Changes to a nanobody against a (S)-ureidoglycine aminohydrolase cupin domain

The target is a (S)-ureidoglycine aminohydrolase cupin domain-containing protein, and the binder is a nanobody. The structures and the binding outcomes on this page were all computed, with nothing measured. Residues are numbered in sequence along each chain, so nanobody positions do not follow an antibody scheme.

Target sequence: MVKFDKKKPTQEELTKLGVKEWGTWTKEVSEFPWEYDSKETFYVLEGEAEIASEGETISFGPGDLVTCYSGLKCTWNVKKPIKKHYRFGD
Starting nanobody sequence: QVQLVESGGGLVQPGGSLRLSCAASGFTIKHYRMYWVRQAPGKGPEWLSHMSADGKVKKYTDSVKGRFTISRDNAKNTLYLQMNSLKPDDTAVYYCVALEHMNRDVDYWGQGTQVTVSS

Modelled complex:
């Protein structure tokens, strides 16, 4: 099962996705469990974090577009206070 | 400021139907996992149903599955619970609850609406 993926989108891709219209979330340095029951796509503006699931870890920071798929059970580890735009669903 | 206001409760005979509404202000419900919870007198809370933020996953506890339907109207920022085939055991105060995005320490609760099922 695909858990998550990451890429560096172009400005054209960000505009096409409408990232500026998405929600905004911030979080201080912390570690917490999370279970996704919706697909989340998010674009990191500031900070740094990791997501770990079943022995696999993905790290991300400013400029990364990350997708976490429905069914993912993970641990978030916020390394530097993070700010992201996010949306649920397709 | 965040607010959830339930309505649509009342007195109904066994076998009847009610539709509960939960109007949200101060936040947009499509970004939240939303729950319906009820509490009967002298009993603990029962988490009846929830809807995922994207609206694609709907879950129900066994006692209401097939009789209750959770739905929402994003344009009205309102969550609904359609309750059919009501039984005296469904008598309770019904609450809607929103879980803040990725913050397990913050749940928003409404004040509740009374549903009474009796002959």
């Amino acid at each position: 099962m695909v858990k998550f993926d990451k890429k560096k989108p172009t400005q054209e891709e960000l505009t096409k996705l409408g990232v500026k219209e998405w929600g905004t979330w911030t979080k201080e340095v912390s570690e917490f469990p999370w279970e996704y029951d919706s697909k989340e796509t998010f674009y990191v503006l500031e900070g740094e974090a990791e997501i770990a699931s079943e022995g696999e870890t993905i790290s991300f920071g400013p400029g990364d577009l990350v997708t976490c798929y429905s069914g993912l059970k993970c641990t978030w580890n916020v390394k530097k206070p993070i700010k992201k735009h996010y949306r649920f669903g397709d | 400021q965040v607010q959830l206001v339930e309505s649509g409760g009342g007195l109904v005979q066994p076998g009847g139907s009610l539709r509960l509404s939960c109007a949200a202000s101060g936040f947009t419900i499509k970004h939240y996992r939303m729950y319906w919870v009820r509490q009967a007198p002298g009993k603990g809370p029962e988490w009846l149903s929830h809807m995922s933020a994207d609206g694609k996953v709907k879950k129900y506890t066994d006692s209401v599955k097939g009789r209750f339907t959770i739905s929402r109207d994003n344009a009205k920022n309102t969550l609904y619970l359609q309750m059919n085939s009501l039984k005296p055991d469904d008598t309770a105060v019904y609450y809607c609850v929103a879980l803040e995005h990725m913050n397990r320490d913050v749940d928003y609760w409404g004040q509740g609406t009374q549903v009474t099922v009796s002959s």

The site was a strand surface rich in aromatic residues, with W25, F32, W34, W76, Y86 and F88 of the target lying near charged E40, K84 and K27. A loop beside it carried D37 and S38, and D90 sat at another edge. In the starting model, the binder's CDR3 covered the aromatic surface: M102 lay against W25, F32, W34 and W76, L99 and R104 lay against W34, and H101 touched W25, Y86 and F88 while hydrogen-bonding to E40. R33 in CDR1 paired with D37. In CDR2, S52 touched D37, A53 and D54 held S38, and K56 paired with D90. This design was the first reference.

Trial 1. The changes were A53I/L99M. A53 in CDR2 made a backbone hydrogen bond to the target's S38 and touched F88, while L99 in CDR3 rested on W34. One would have expected the variant to bind the target more weakly than the reference, which was kept. No new contacts could be read with confidence. Isoleucine's extra bulk at 53 may have been hard to fit, but the two changes were not separated.

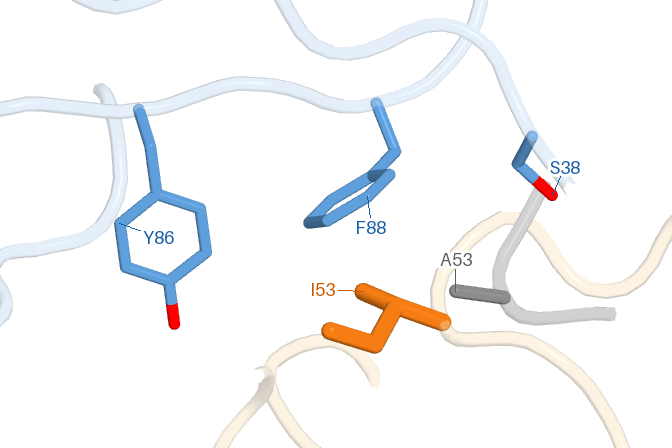
Close-up of A53I near target residues S38, Y86 and F88, with the old side chain in gray, the new one in orange and the target in blue. The close-ups each come from a single predicted structure, whose polar contacts are dashed; a bond that most other predictions lack is treated as absent in the text.

Trial 2. Four CDR2 changes came together: H50N/A53L/D54E/V57Q. H50 and V57 only grazed the target's D37. A53 and D54 both made backbone hydrogen bonds to S38, D54 added one from its side chain, and both touched F88. Against the reference, the variant was predicted to lose on affinity, so it was dropped. Its modelled pose was too uncertain to show what replaced these contacts. Glutamate keeps aspartate's charge but is longer, so size may have mattered more than charge at 54.

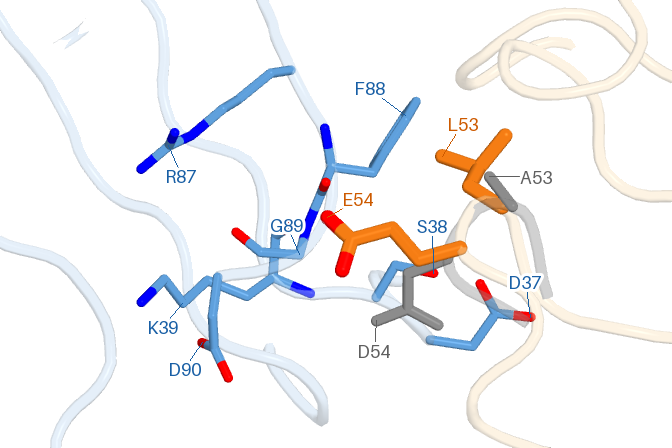
Close-up of D54E and A53L, with the variant laid onto the earlier design's pose, near target residues D37, S38, K39 and F88.

Trial 3. R33Y in CDR1 was paired with R104I in CDR3. R33 formed a salt bridge with the target's D37 and a side-chain hydrogen bond to the backbone of E35; R104 lay against W34. With R33Y/R104I made, the binder's predicted affinity slipped, and the reference stayed in place. The new contacts were unclear. Tyrosine carries no positive charge to answer D37, which is a likely part of the cause, though R104I may have contributed.

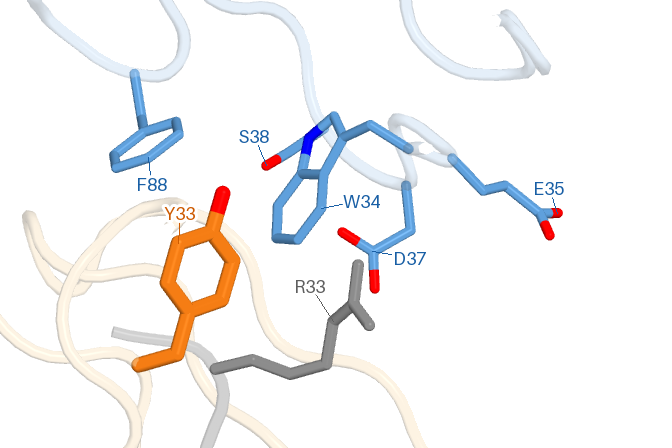
Close-up of R33Y near target residues W34, E35, D37, S38 and F88.

Trial 4. The changes were A53L/D54G/H101F/R104N. The first two replaced residues that held the target's S38 and touched F88. H101 made a backbone hydrogen bond to W25, a hydrogen bond to E40, and contacts with W25, Y86 and F88, while R104 lay on W34. One would have expected this variant to bind more weakly than the reference, which again stood. The model did not settle on a reliable placement. Phenylalanine is aromatic but cannot hydrogen-bond to E40 through its side chain, one plausible weakness among four changes.

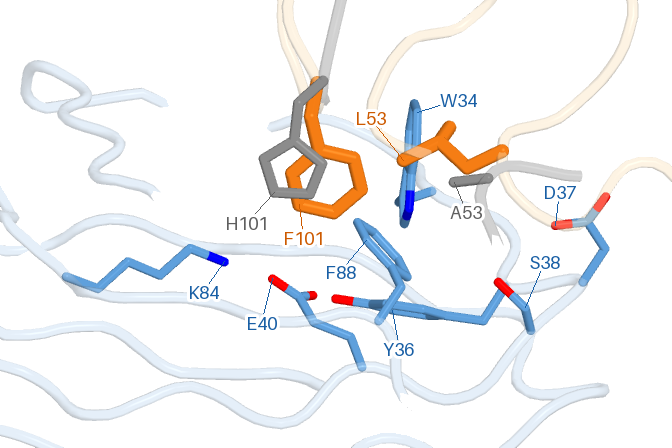
Close-up of H101F and A53L near target residues W34, Y36, S38, E40, K84 and F88.

Trial 5. M102F/N103D changed two neighbors in CDR3. M102 covered the target's W25, F32, W34 and W76; N103 came near K27 without a firm contact. Against the reference, the variant was predicted to win on affinity, and it became the new reference. F102 kept the four aromatic contacts and added Y36, while D103 formed a salt bridge with K27. H31 also gained contacts with R87 and the backbone of F88, and H101 touched K84, although the hydrogen bonds from A53 and D54 to S38 were lost. The new charge pair with K27 probably helped, but the gain belongs to the pair of changes.

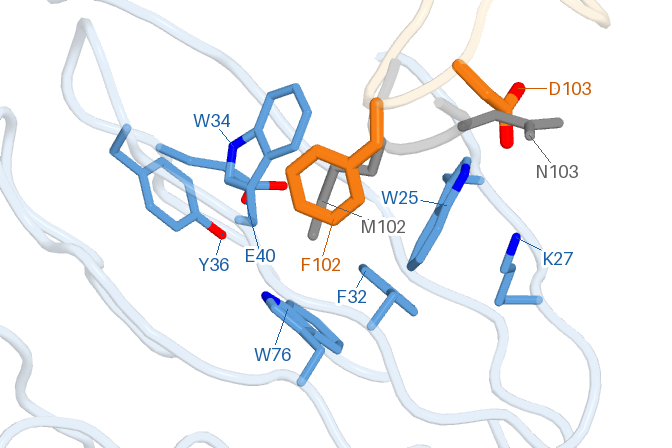
Close-up of M102F and N103D near target residues W25, K27, F32, W34, Y36 and W76.

Trial 6. The changes were H50Y/S52T/F102L/D103E. H50 lay at the fringe of the target's D37 and S52 rested against it. F102 covered W25, F32, W34, Y36 and W76, and D103 paired with K27. Where these changes were made, predicted affinity slipped, and the reference was unchanged. No dependable new contacts emerged. Glutamate keeps the negative charge at 103, so loss of charge does not explain the result, and the responsible change remains unknown.

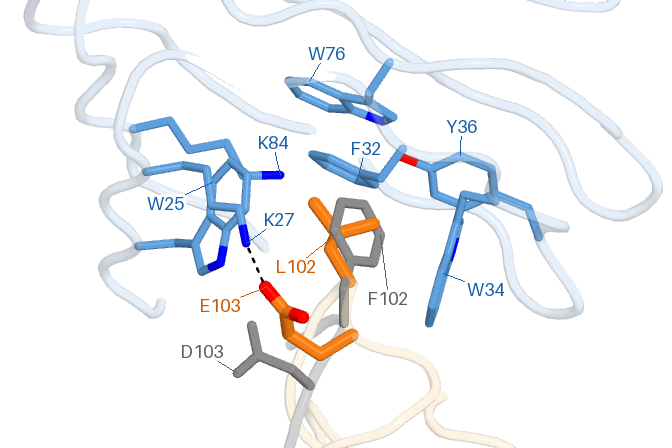
Close-up of F102L and D103E near target residues W25, K27, F32, W34, Y36 and W76.

Trial 7. H101Y was made alone. In the reference, H101 touched the target's W25, K84, Y86 and F88 and hydrogen-bonded to E40 and K84. One would have expected the variant to bind the target much more weakly than the reference, so H101 was retained. The interface was not confidently modelled. Tyrosine is larger than histidine, and there may have been too little room for it beside F102.

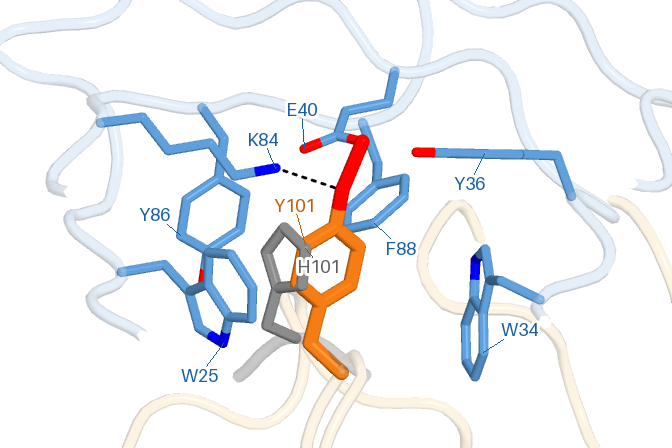
Close-up of H101Y near target residues W25, E40, K84, Y86 and F88.

Trial 8. H31R/Y32T in CDR1 were joined by H50F in CDR2 and F102V in CDR3. H31 touched the target's R87 and hydrogen-bonded to the backbone of F88. Y32 and H50 were marginal, near Y86 and D37, while F102 covered the aromatic surface. Against the reference, the variant was predicted to lose heavily on affinity, and it was not carried forward. Its new contacts could not be trusted. Valine is much smaller than phenylalanine and may have left the aromatic surface poorly covered, though three other changes came with it.

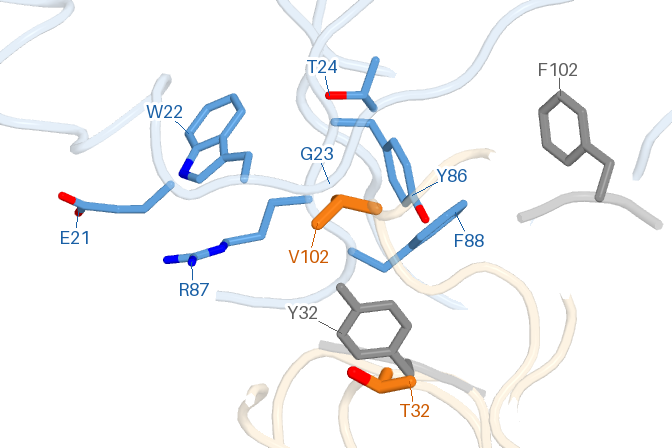
Close-up of F102V and Y32T, with the variant laid onto the earlier design's pose, near target residues Y86, R87 and F88.

Trial 9. H101Y/F102M/R104P/D107Y all fell in CDR3. H101 and F102 had the contacts described above, whereas R104 and D107 had no steady contact with the target. With these changes made, the binder's predicted affinity climbed, and the variant became the reference. Y101 kept its predecessor's contacts and also touched E40; M102 still covered W25, F32, W34 and W76; P104 now met F32, P33 and W34. Y107 touched nothing on the target. R33 regained its bond to the backbone of E35, and D54 its backbone bond to S38, while H31 lost its contacts with R87 and F88. Proline's nonpolar side chain plausibly suits this greasy patch, but no single change can claim the gain.

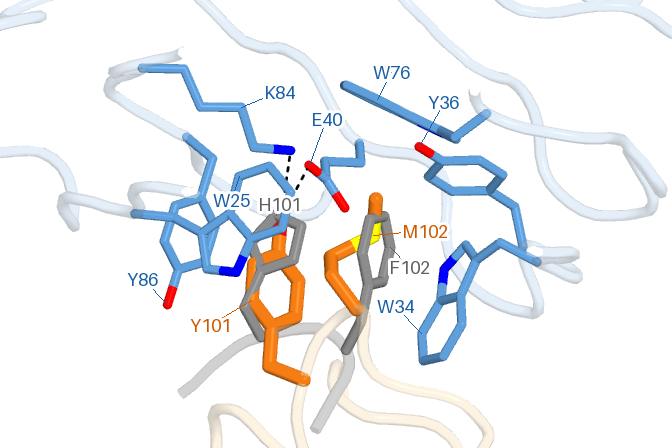
Close-up of H101Y and F102M near target residues W25, W34, E40, W76, K84 and Y86.

Trial 10. K30R was a single change in CDR1, where K30 was only marginally near the target's F88. One would have expected the variant to bind about as tightly as the reference, which was kept. R30 stayed just as marginal. Both side chains are long and positively charged, which fits the small effect.

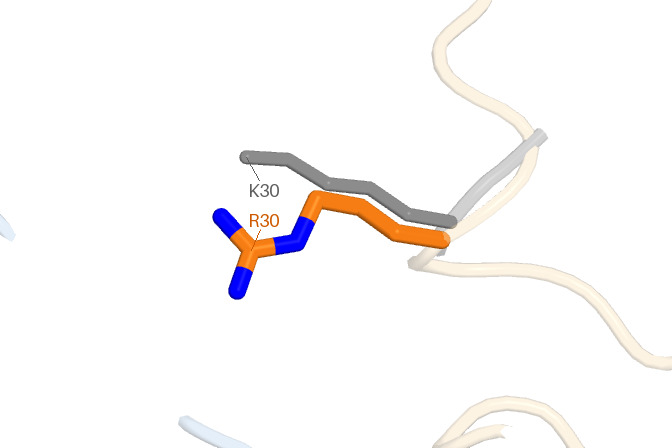
Close-up of K30R, with no target residue close enough to be drawn.

Trial 11. K30S was tried at the same position, again starting from K30 at the fringe of F88. Against the reference, the variant was predicted to win on affinity, and S30 was carried forward. The serine remained at the fringe, so the contacts do not explain the gain. Losing a long, charged side chain may have helped.

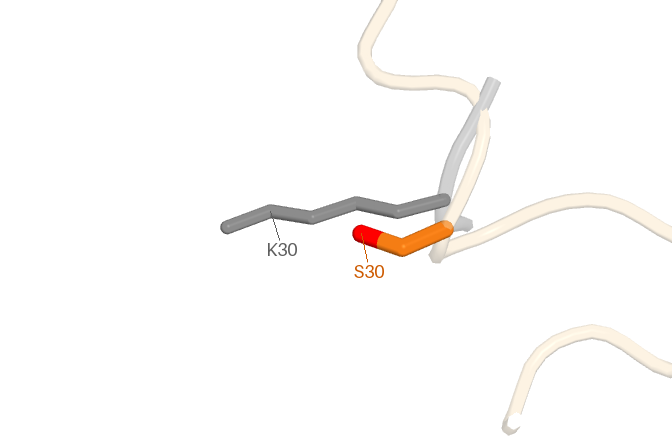
Close-up of K30S, with no target residue close enough to be drawn.

Trial 12. D54A removed a CDR2 side chain that touched and hydrogen-bonded to the target's S38; the backbone at 54 bonded to S38 as well. Where D54A was made, predicted affinity slipped, and D54 stayed in the reference. A54 only skimmed S38 and F88, and the backbone bond from A53 to S38 also went. Alanine has no polar side-chain group to offer S38, a likely reason for the loss.

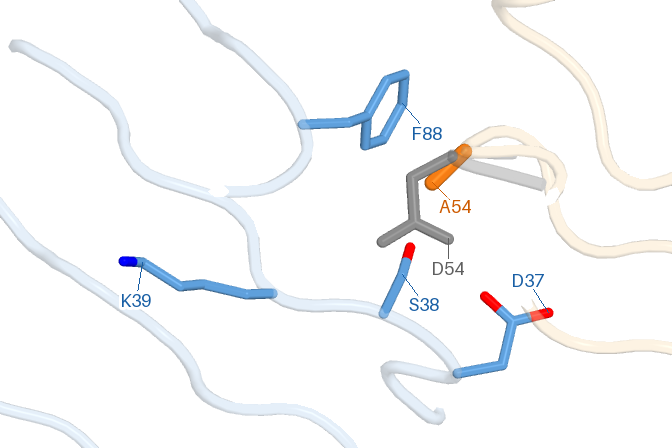
Close-up of D54A near target residues D37, S38, K39 and F88.

Trial 13. D54G was combined with K56D. D54 held the target's S38 as before, and K56 formed a salt bridge with D90. One would have expected the variant to bind about as tightly as the reference, which was not replaced. G54 kept the backbone bond to S38, and D56 and S52 each formed a hydrogen bond to S38, while A53 lost its own. These new polar contacts may have offset the lost salt bridge.

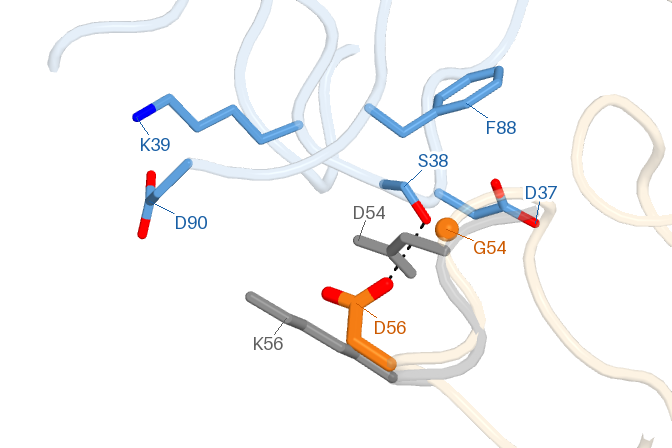
Close-up of D54G and K56D near target residues D37, S38, K39, F88 and D90.

Trial 14. M102L altered the residue covering the target's W25, F32, W34 and W76. Against the reference, the variant was predicted to tie on affinity, near enough, and M102 remained. L102 touched the same four residues, though R33 no longer rested on D37. Leucine is also nonpolar and of similar size, which fits the result.

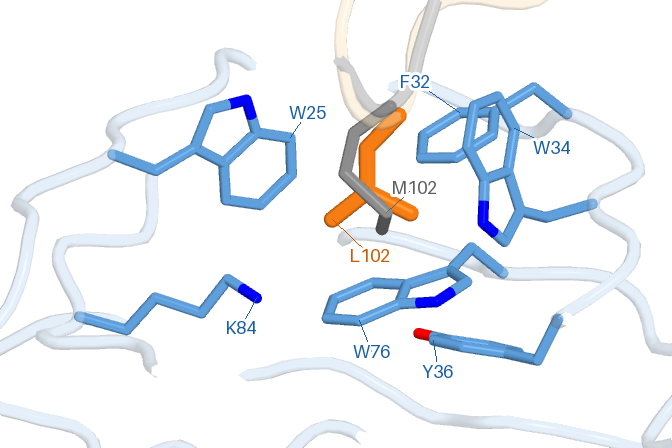
Close-up of M102L near target residues W25, F32, W34 and W76.

Trial 15. V57A trimmed a CDR2 residue at the margin of the target's D37 and S70. Where it was made, the binder's predicted affinity was about preserved, and the reference did not change. A57 still skimmed D37 but no longer reached S70. So slight a contact probably contributed little.

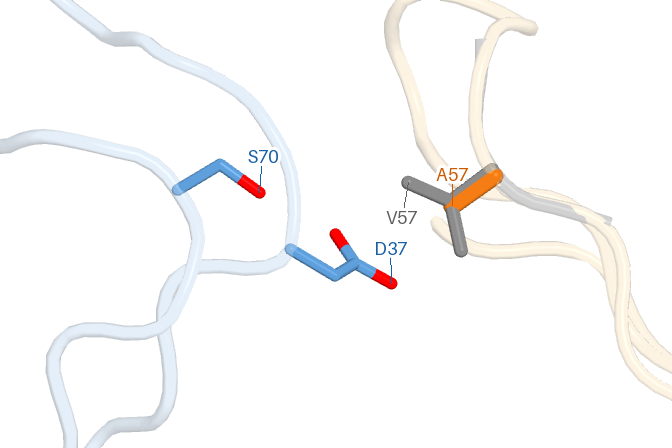
Close-up of V57A near target residues D37 and S70.

Trial 16. D54G was made with M102G, affecting both the hold on the target's S38 and the cover over W25, F32, W34 and W76. One would have expected the variant to bind far more weakly than the reference, so neither change was kept. The model gave no reliable view of the new interface. Glycine has no side chain to cover the aromatic residues, making M102G the likelier culprit, although it was not tested alone.

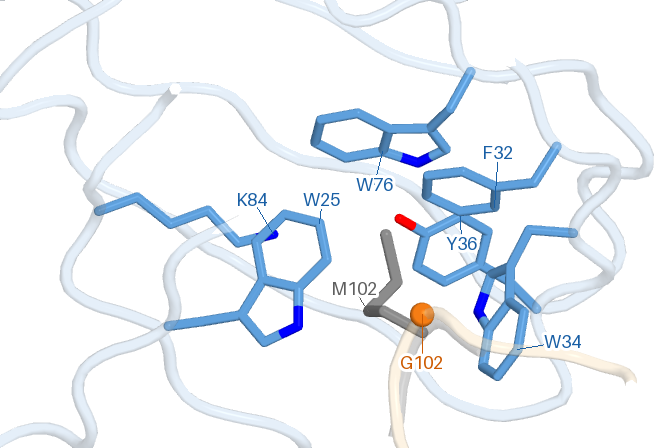
Close-up of M102G near target residues W25, F32, W34 and W76.

Trial 17. M102I was a single change at the same aromatic surface. Against the reference, the variant was predicted to lose heavily on affinity, and M102 was retained. No replacement contacts could be assigned. Isoleucine is about as large and nonpolar as leucine, so size and polarity do not explain the loss; side-chain shape might.

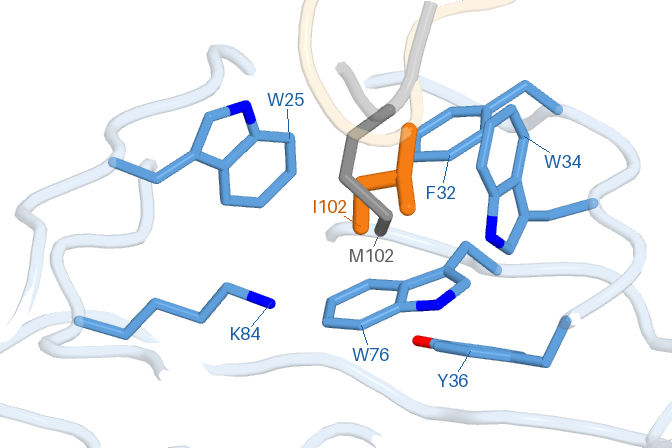
Close-up of M102I near target residues W25, F32, W34 and W76.

The best design overall was therefore the one from trial 11. It differed from the start by K30S/H101Y/N103D/R104P/D107Y, with methionine back at 102. It was predicted to bind far better than the start, with moderate confidence in its modelled interface.

Final nanobody sequence: QVQLVESGGGLVQPGGSLRLSCAASGFTISHYRMYWVRQAPGKGPEWLSHMSADGKVKKYTDSVKGRFTISRDNAKNTLYLQMNSLKPDDTAVYYCVALEYMDPDVYYWGQGTQVTVSS

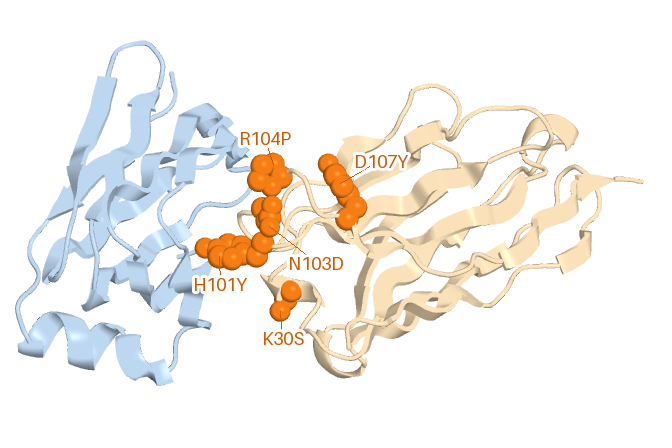
The whole final complex, with the target in pale blue, the binder in pale orange and the side chains that differ from the start as orange spheres.

What this target wants from a binder

The predictions favor a CDR3 that covers the target's aromatic surface and also answers the charges around it. Position 102 needs a sizeable nonpolar side chain. Methionine and leucine performed about equally in the later design, and phenylalanine worked in an earlier one; isoleucine is best avoided, and glycine and valine appeared only in combinations that lost badly. At 103, aspartate can pair with K27. Position 101 calls for an aromatic residue that can also hydrogen-bond near E40 and K84, but tyrosine depended on its surroundings: it failed alone beside F102 and succeeded with M102, P104 and Y107. Proline at 104 suits the patch around F32, P33 and W34, with the caution that it was never tested alone.

At the edge, the predictions favor keeping R33 opposite D37 and a polar hold on S38. Aspartate at 54 provides that hold, and alanine weakened it; glycine was tolerated only alongside K56D. Larger residues at 53 are a risk, since isoleucine and leucine appeared only in losing combinations. At 30, serine was favored over lysine or arginine, for reasons the contacts do not show. Position 57 tolerated trimming to alanine, so it seems a poor place to look for large gains.